Antibody edits against a Bacillus response regulator

The target is a response regulator transcription factor from an unclassified Bacillus, possibly just one domain of it.

Target sequence: MSKILLVDDEERMLQLLKLYLHPHGFHCYSVNSGTKAIQYLKKHAVEPVLMDVMMPEKNGWETVKEIRTFSNVPIVMLTARDQFPDIISSVENGANGHLTKPINEEQLLFHIENLIEDGHNICQMNYI

Starting antibody Fv, with heavy (H:) and light (L:) chains each numbered sequentially: VH: QVQLVQSGAEVKKPGASVKVSCKASGYILTVYPFHWVRQAPGQRLEWMGWIRPSSGTTRYSQKFQDRVTITRDTSTTTAYMELSSLRSEDTAVYYCALLGVRVGGSRSHIWGQGTMVTVSS VL: DIVMTQSPDSLAVSLGERATINCKSSQSLYNISLFKNLLAWYQQKPGQPPNLLIYWASNRASGVPDRFSGSGSGTDFTLTISSLQAEDVAVYYCHQRLSEPYTFGGGTKVEIK

Modelled complex:
Amino acid sequence: MSKILLVDDEERMLQLLKLYLHPHGFHCYSVNSGTKAIQYLKKHAVEPVLMDVMMPEKNGWETVKEIRTFSNVPIVMLTARDQFPDIISSVENGANGHLTKPINEEQLLFHIENLIEDGHNICQMNYI
Amino acid sequence: QVQLVQSGAEVKKPGASVKVSCKASGYILTVYPFHWVRQAPGQRLEWMGWIRPSSGTTRYSQKFQDRVTITRDTSTTTAYMELSSLRSEDTAVYYCALLGVRVGGSRSHIWGQGTMVTVSS
Amino acid sequence: DIVMTQSPDSLAVSLGERATINCKSSQSLYNISLFKNLLAWYQQKPGQPPNLLIYWASNRASGVPDRFSGSGSGTDFTLTISSLQAEDVAVYYCHQRLSEPYTFGGGTKVEIK
């Protein structure tokens, strides 16, 4: 079962993302800050990370930039802004994808399909 | 390994329907859509539509939307494509495919062996 | 619909020589949300399904020999076989997955000269 890390300070967004992902067999772990996301990623493997931009104290851009000092995990940014400069910021800070809120379920699944490894195959091939 | 095994060749008359099956042999995440693609003799490949097994969501090429129905059986990891009101120009090899799946850390496209459908008077 | 135009329709290349196949799309294949060109190259031999060579315009699929490379972006893409081998005789197709319907090029038949 594939593990996804959800990072968003808004509980309603976390619930929506879980609602979209759970029927498709994903195991979702959620944290409500960039700092907690970094702490989790230093100790645990997931694929991918869904990262909200607008968070207090440490925003998603700052969080991705810091994650890239120690991890190449696939990261999709979630933002309310859909302009070209926001997409450039996602690339410049090292994200692998960018989705504009409100989040469309099929667009989300398309991104995940393109970014995840098959967690069952990885476990069967590498650790069994 | 994941393989897609399709049902056998069929000969049909104009106006009939054909239903082709595609069974995934091996483990695959049900989030990955099964695509249907056909190829008439000597012609390019032509995308027909897809189904996402986990939800049953379908998308169809506008060209085929009135005549094609794609379904799935989640208990057997099998997708089906039914094409109705067959015409001679529907003579083709019909493929199912998993496009852009990741297996063993590598991106792969997995294709069935193809099913020849011949439409003749 | 995104029109995919391949050139040439066929080419004959001596063993060990370079083969170059071009694909042009009627609109950009760059997916701004994934930061990738959603263009693939397939090899197809008679009686067989297509076999993936290149995805995201330039990424070689697993098990594909180093002599195959893809390049280009936006609307103009190239498949290069740096040193043609006998087993490379096939028809080659480009394929886009940016926008439904997911369309294919007309194919390029590669033969030994």

All structures and changes in binding described here are computed predictions rather than measurements.

The first candidate has S to G at position H:55 and L to V at position L:38. Predicted binding deteriorates versus the starting design, which remains the working design. H:S55, in CDR-H2, only grazes H24 of the target (whose residues carry no prefix), while L:L38, in CDR-L1, rests against F110. Both contacts disappear. Valine is hydrophobic like leucine, but probably too short to reach the ring.

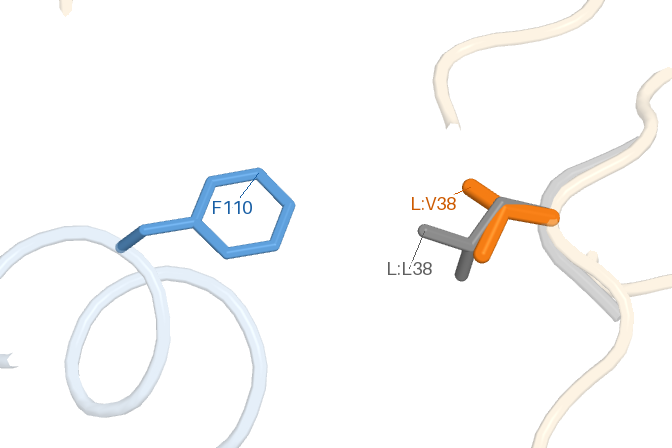
L to V at position L:38 beside F110, with the old side chain gray, the new one orange and target residues blue, as in all close-ups. Here and below, any dashes link polar atoms that lie close in one sampled model; a bond that most other predictions lack is treated as absent in the text.

Next come Y to I at position H:27, G to R at position H:105 and L to T at position L:34. Predicted affinity worsens. The complex cannot be placed reliably, so only the old contacts inform us. H:Y27 lies against H120, H:G105 skims E117, and L:L34 nestles among F110, H111, N114 and L115. A small, polar threonine plausibly fills that helix surface poorly.

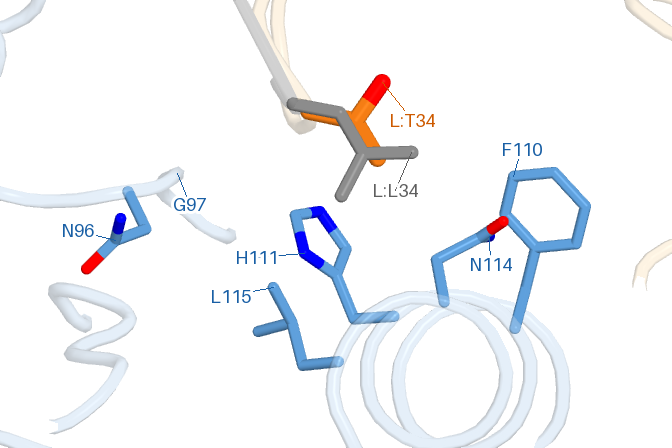
L to T at position L:34, with F110, H111, N114 and L115.

For P to K at position H:33, N to D at position L:31 and S to N at position L:33, the model estimates a boost in binding. L:N33 keeps the serine's hydrogen bonds to H98 and H111 and adds packing against the strand residue H98. H:K33 brings a positive charge near E106 and E113, though it touches them only lightly, and L:D31 still just brushes F110. Nearby, H:W50 gains contact with E106. No edit can be credited alone, and all three enter the working design.

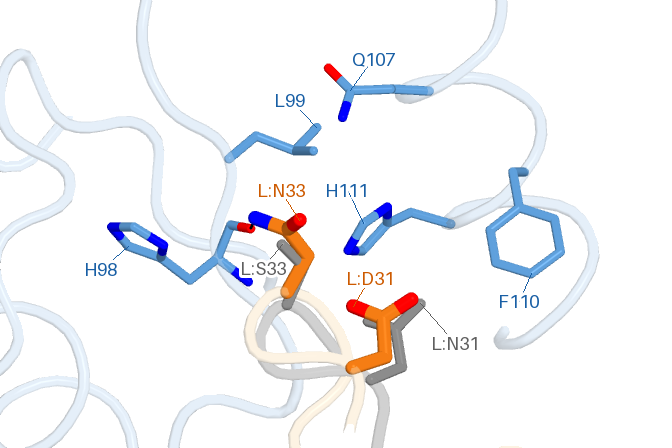
S to N at position L:33 and N to D at position L:31, with H98, F110 and H111.

With R to K at position H:102 and F to P at position L:35, computed affinity falls far below that of the working design. In CDR-H3, H:R102 forms salt bridges with E47 and E117 and a hydrogen bond to the L115 backbone. Lysine keeps the charge yet loses all of these, suggesting that arginine's reach and forked tip matter. The L:F35 ring covers a patch including I87, V91 and the G97–H98 strand, whereas proline reaches only I87.

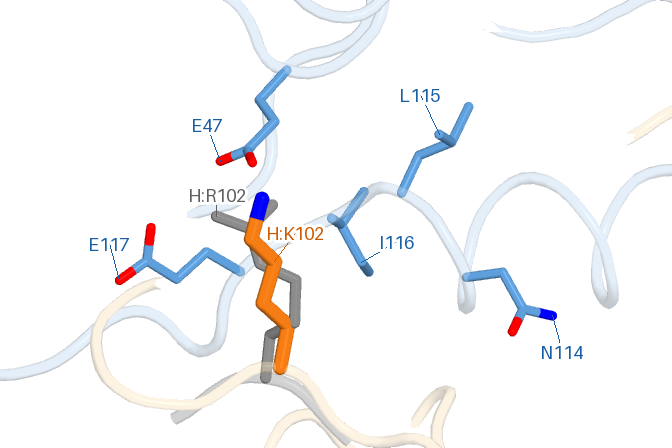
R to K at position H:102, with E47, L115 and E117.

As a result of W to E at position H:50, S to Y at position H:54 and N to R at position L:33, predicted affinity drops steeply. No dependable structure emerges, so explanations are tentative. Glutamate may repel E106, which H:W50 touched. The bulkier tyrosine and arginine may crowd the sites where H:S54 bonds to H24 and L:N33 pairs with H98.

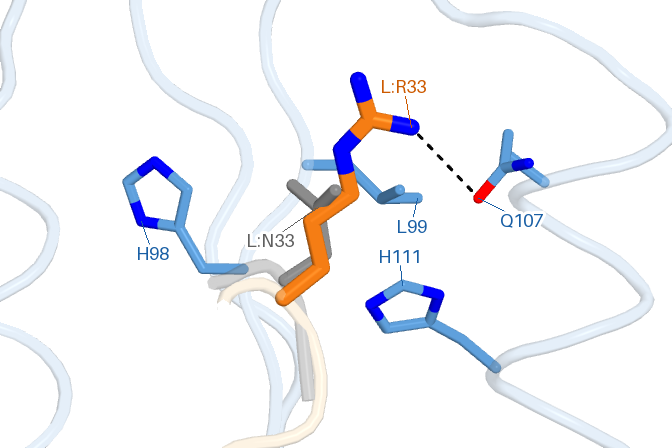
N to R at position L:33, with H98 and H111.

Taken together, Y to N at position H:32, R to T at position H:102 and G to T at position H:105 are a predicted loss for binding. H:Y32 contacts E113, I116 and D118, but the smaller asparagine holds none of them. H:T102 touches E117 without any salt bridge, and H:T105 loses the glycine's backbone hydrogen bond to E117. The binder shifts, apparently with a looser grip on the end of this acidic helix.

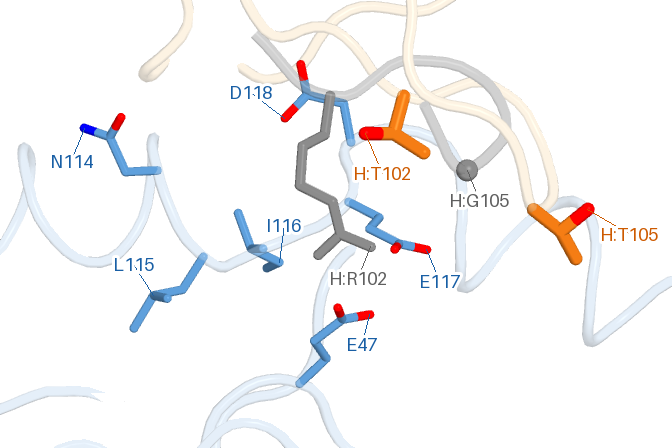
R to T at position H:102 and G to T at position H:105, with E47, E117 and D118.

The next candidate has T to I at position H:30 and S to N at position H:54. Modelled binding deteriorates. Locally, contacts increase: H:I30 now leans on H24, and H:N54 keeps its bond to H24 while adding one to the P23 backbone. However, H:R102 loses its salt bridge with E47, and L:F35 loses S90. Gains at one loop may be paid for elsewhere.

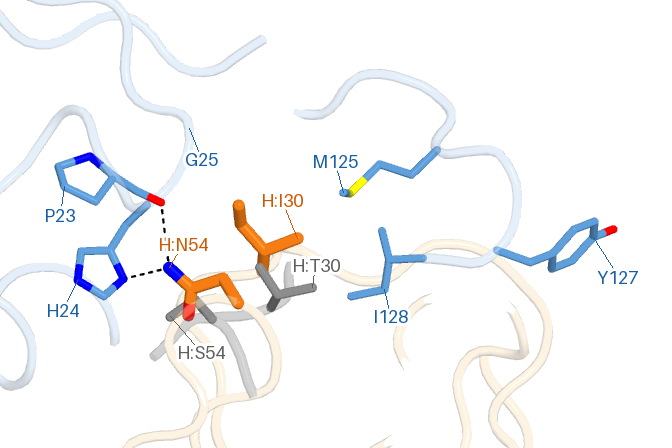
S to N at position H:54 and T to I at position H:30, with P23, H24 and G25.

Now take Y to F at position H:27, W to H at position H:50 and F to G at position L:35. Expected affinity worsens greatly, and the binder's placement is uncertain. H:Y27, which meets D118 and Q124, gives up only a hydroxyl, and the ring facing E106 shrinks. Glycine removes the whole L:35 side chain from its hydrophobic patch, making it a likely, though unproven, culprit.

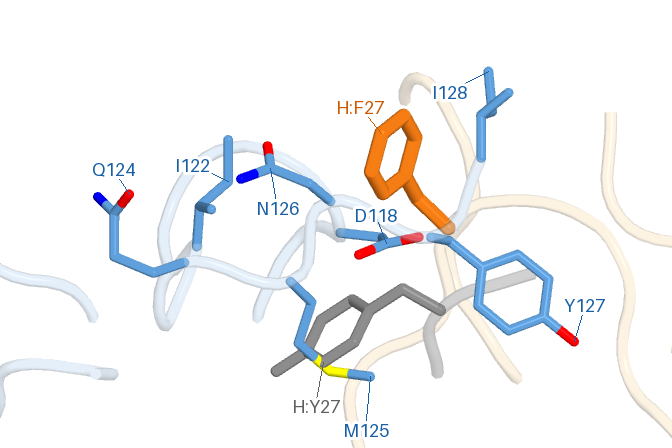
Y to F at position H:27, with D118 and Q124.

The model estimates that R to N at position H:52, F to T at position L:35 and W to L at position L:56 sharply diminish binding. It finds no trustworthy arrangement of the complex. Neutral asparagine cannot reproduce the salt bridges from H:R52 to E106 and E113, and threonine offers little of the L:F35 ring's surface. L:W56 has only a glancing contact with N114 to lose.

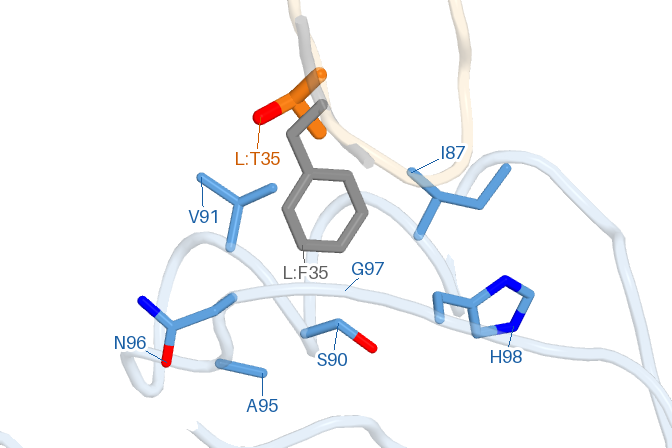
F to T at position L:35, with the variant laid onto the earlier design's pose near I87, V91 and H98.

With N to F at position L:33 and F to L at position L:35, predicted affinity decreases relative to the working design. L:F33 retains the backbone pairing with H98 but loses the other hydrogen bonds to H98 and H111. L:L35 touches only V91. Hydrophobicity alone seems insufficient here, with a broad ring fitting the patch better.

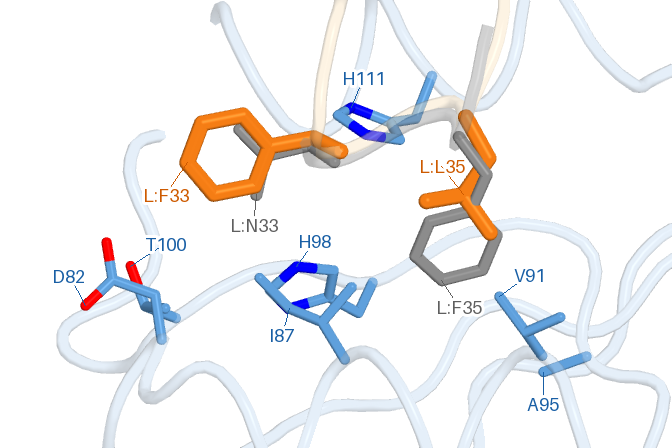
N to F at position L:33 and F to L at position L:35, with I87, V91, H98 and H111.

Following R to L at position H:102, I to W at position L:32 and F to S at position L:35, computed affinity plunges. The new contacts cannot be read with confidence. Leucine has no charge for E47 or E117, serine is small and polar for the L:35 patch, and tryptophan may be too large where L:I32 meets I87.

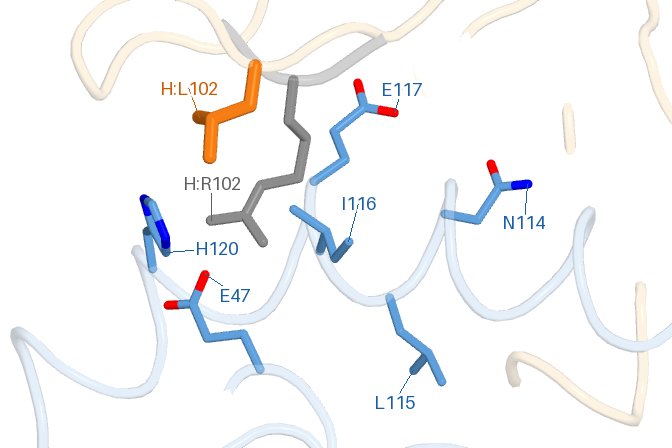
R to L at position H:102, with E47, L115 and E117.

The pair L to R at position H:99 and G to N at position H:105 is a large predicted gain for binding. Both lie in CDR-H3, and the binder settles into a shifted position. H:L99 had no lasting contact, whereas H:R99 lies against E117, where positive charge should be welcome. H:N105 gives up the glycine's bond to E117 and lightly meets N121 through Q124. Meanwhile, H:G100 pairs with the E117 backbone and H:R107 forms a salt bridge with E47. The benefit may come largely from this rearrangement. Both edits join the working design.

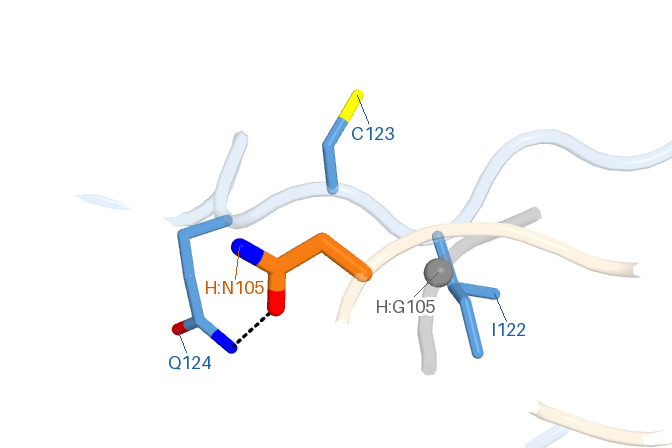
G to N at position H:105, with the old binder laid onto the new pose near I122, C123 and Q124.

Another candidate has L to W at position H:29, S to W at position H:55 and D to S at position L:31. Predicted binding deteriorates severely. In the shifted arrangement, H:L29 sits against M1 and S2, and L:D31 hydrogen-bonds to H111. Neither replacement keeps its contacts. H:W55 gains packing against P23 and H24, and H:R99 gains a salt bridge with E117, but these apparently do not compensate.

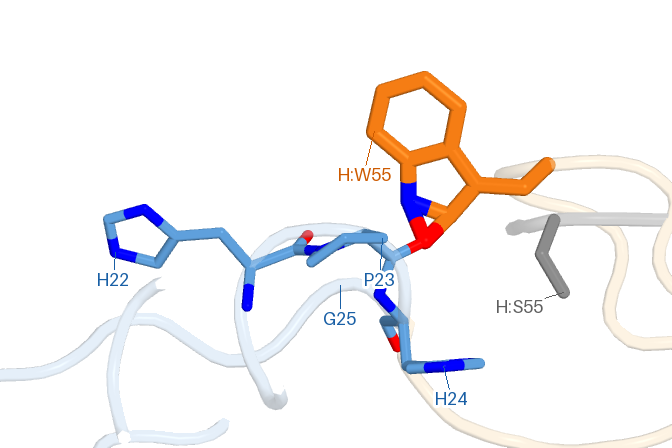
S to W at position H:55, with P23 and H24.

Next are K to P at position H:33 and S to T at position H:55. Modelled affinity worsens. By now H:K33 makes a salt bridge with E113. The restored proline still touches that glutamate but cannot pair with its charge, a plausible cost even though H:R52 regains its bridge to E106. H:T55, like the serine, scarcely meets H24.

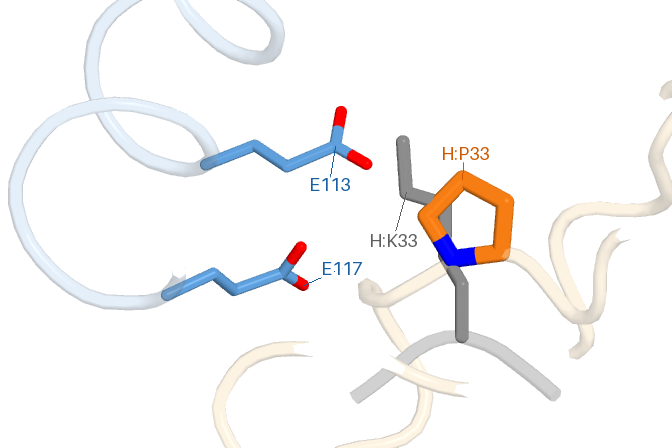
K to P at position H:33, with E113 and E117.

For S to V at position H:106 and Y to R at position L:55, the model estimates much weaker binding. H:106 loses only a faint contact with N121. The framework residue L:Y55 lies against D118 and G119, whereas arginine moves to E117 and bonds to its backbone. H:G100, H:R107 and H:H109 all lose hydrogen bonds to the backbone at I116 or E117. Extra positive charge near acids does not seem to help if it disturbs such a network.

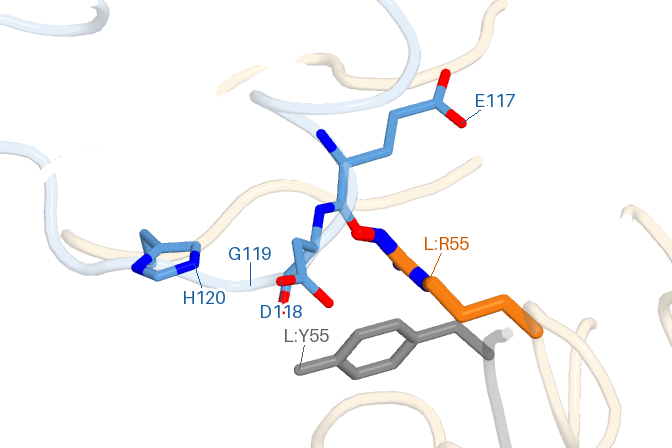
Y to R at position L:55, with E117, D118 and G119.

With R to A at position H:99 and S to K at position H:106, expected affinity falls far below that of the working design. Alanine loses the arginine's contact with E117, and H:K106 finds no stable partner. H:H109 also loses its hydrogen bonds to E117 and D118. This suggests that H:R99 helps organize the loop, although the second edit prevents a clean test.

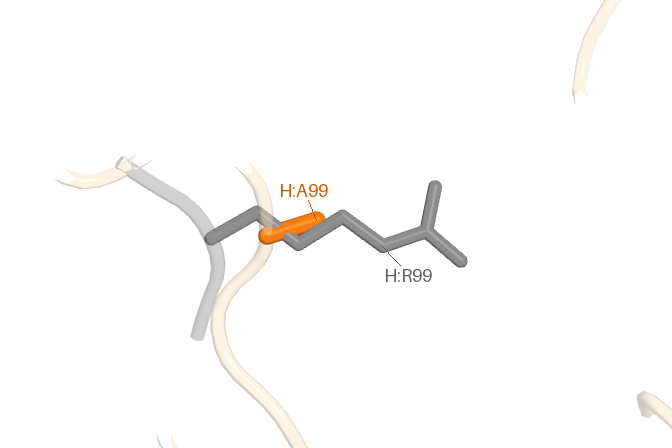
R to A at position H:99, with the old binder laid onto the new pose and no target residue close enough to draw.

As a result of N to V at position H:105, Y to N at position L:55 and R to K at position L:97, predicted affinity decreases sharply. H:V105 loses touch with the target, and L:N55 only skims E117 and D118. In CDR-L3, the salt bridge from L:97 switches from D118 to E117. H:G100 and H:H109 again lose their hydrogen bonds, pointing to a sensitive fit at the helix end.

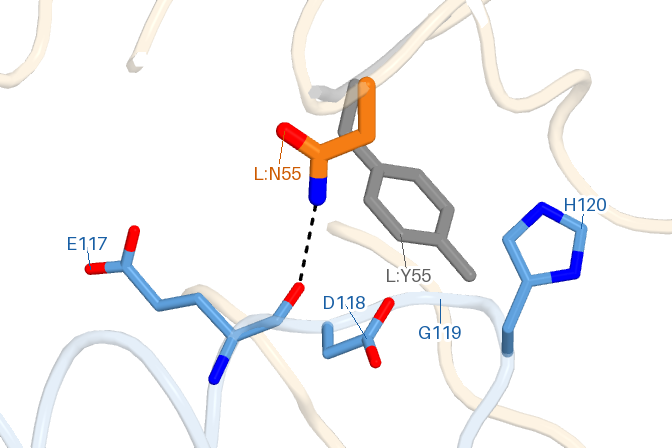
Y to N at position L:55, with E117, D118 and G119.

The best design overall carries H:K33, H:R99, H:N105, L:D31 and L:N33. It is predicted to bind far better than the starting design, with a confidently modelled interface.

Final sequence: VH: QVQLVQSGAEVKKPGASVKVSCKASGYILTVYKFHWVRQAPGQRLEWMGWIRPSSGTTRYSQKFQDRVTITRDTSTTTAYMELSSLRSEDTAVYYCALRGVRVGNSRSHIWGQGTMVTVSS VL: DIVMTQSPDSLAVSLGERATINCKSSQSLYDINLFKNLLAWYQQKPGQPPNLLIYWASNRASGVPDRFSGSGSGTDFTLTISSLQAEDVAVYYCHQRLSEPYTFGGGTKVEIK

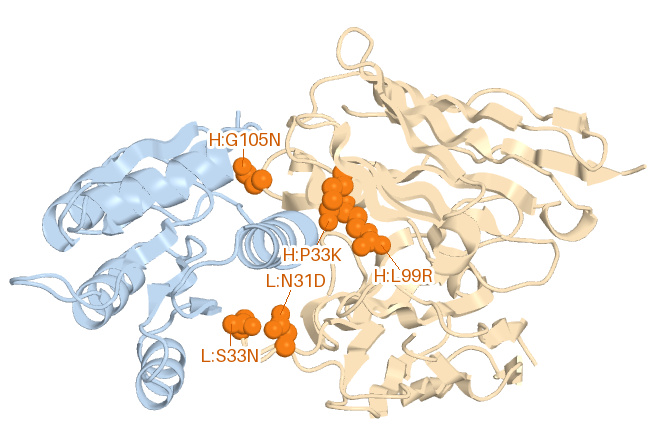
The whole final complex, with the target pale blue, the binder pale orange and side chains that differ from the start as orange spheres.

The predictions favor well-placed positive side chains facing the target's acids: H:K33 and H:R52 at E113, H:R99 at E117, H:R107 at E47 and L:R97 at D118. H:R102 appears important before the binder shifts, but is not among the main final contacts. At the helix end, the models favor keeping the hydrogen bonds from H:G100, H:R107 and H:H109, with the L:Y55 ring against D118 and G119.

In CDR-L1, they favor an aromatic L:F35 over I87, V91 and the neighboring strand, leucines at L:34 and L:38 against the helix, and compact polar residues at L:31 and L:33 for H111 and H98. In the heavy chain, they favor a small H:S54 at H24 and H:L29 at M1 and S2. They disfavor shrinking the hydrophobic anchors, removing paired charges, and adding bulk or charge that unsettles existing bonds. Because every candidate combines edits, each single-position preference remains an inference.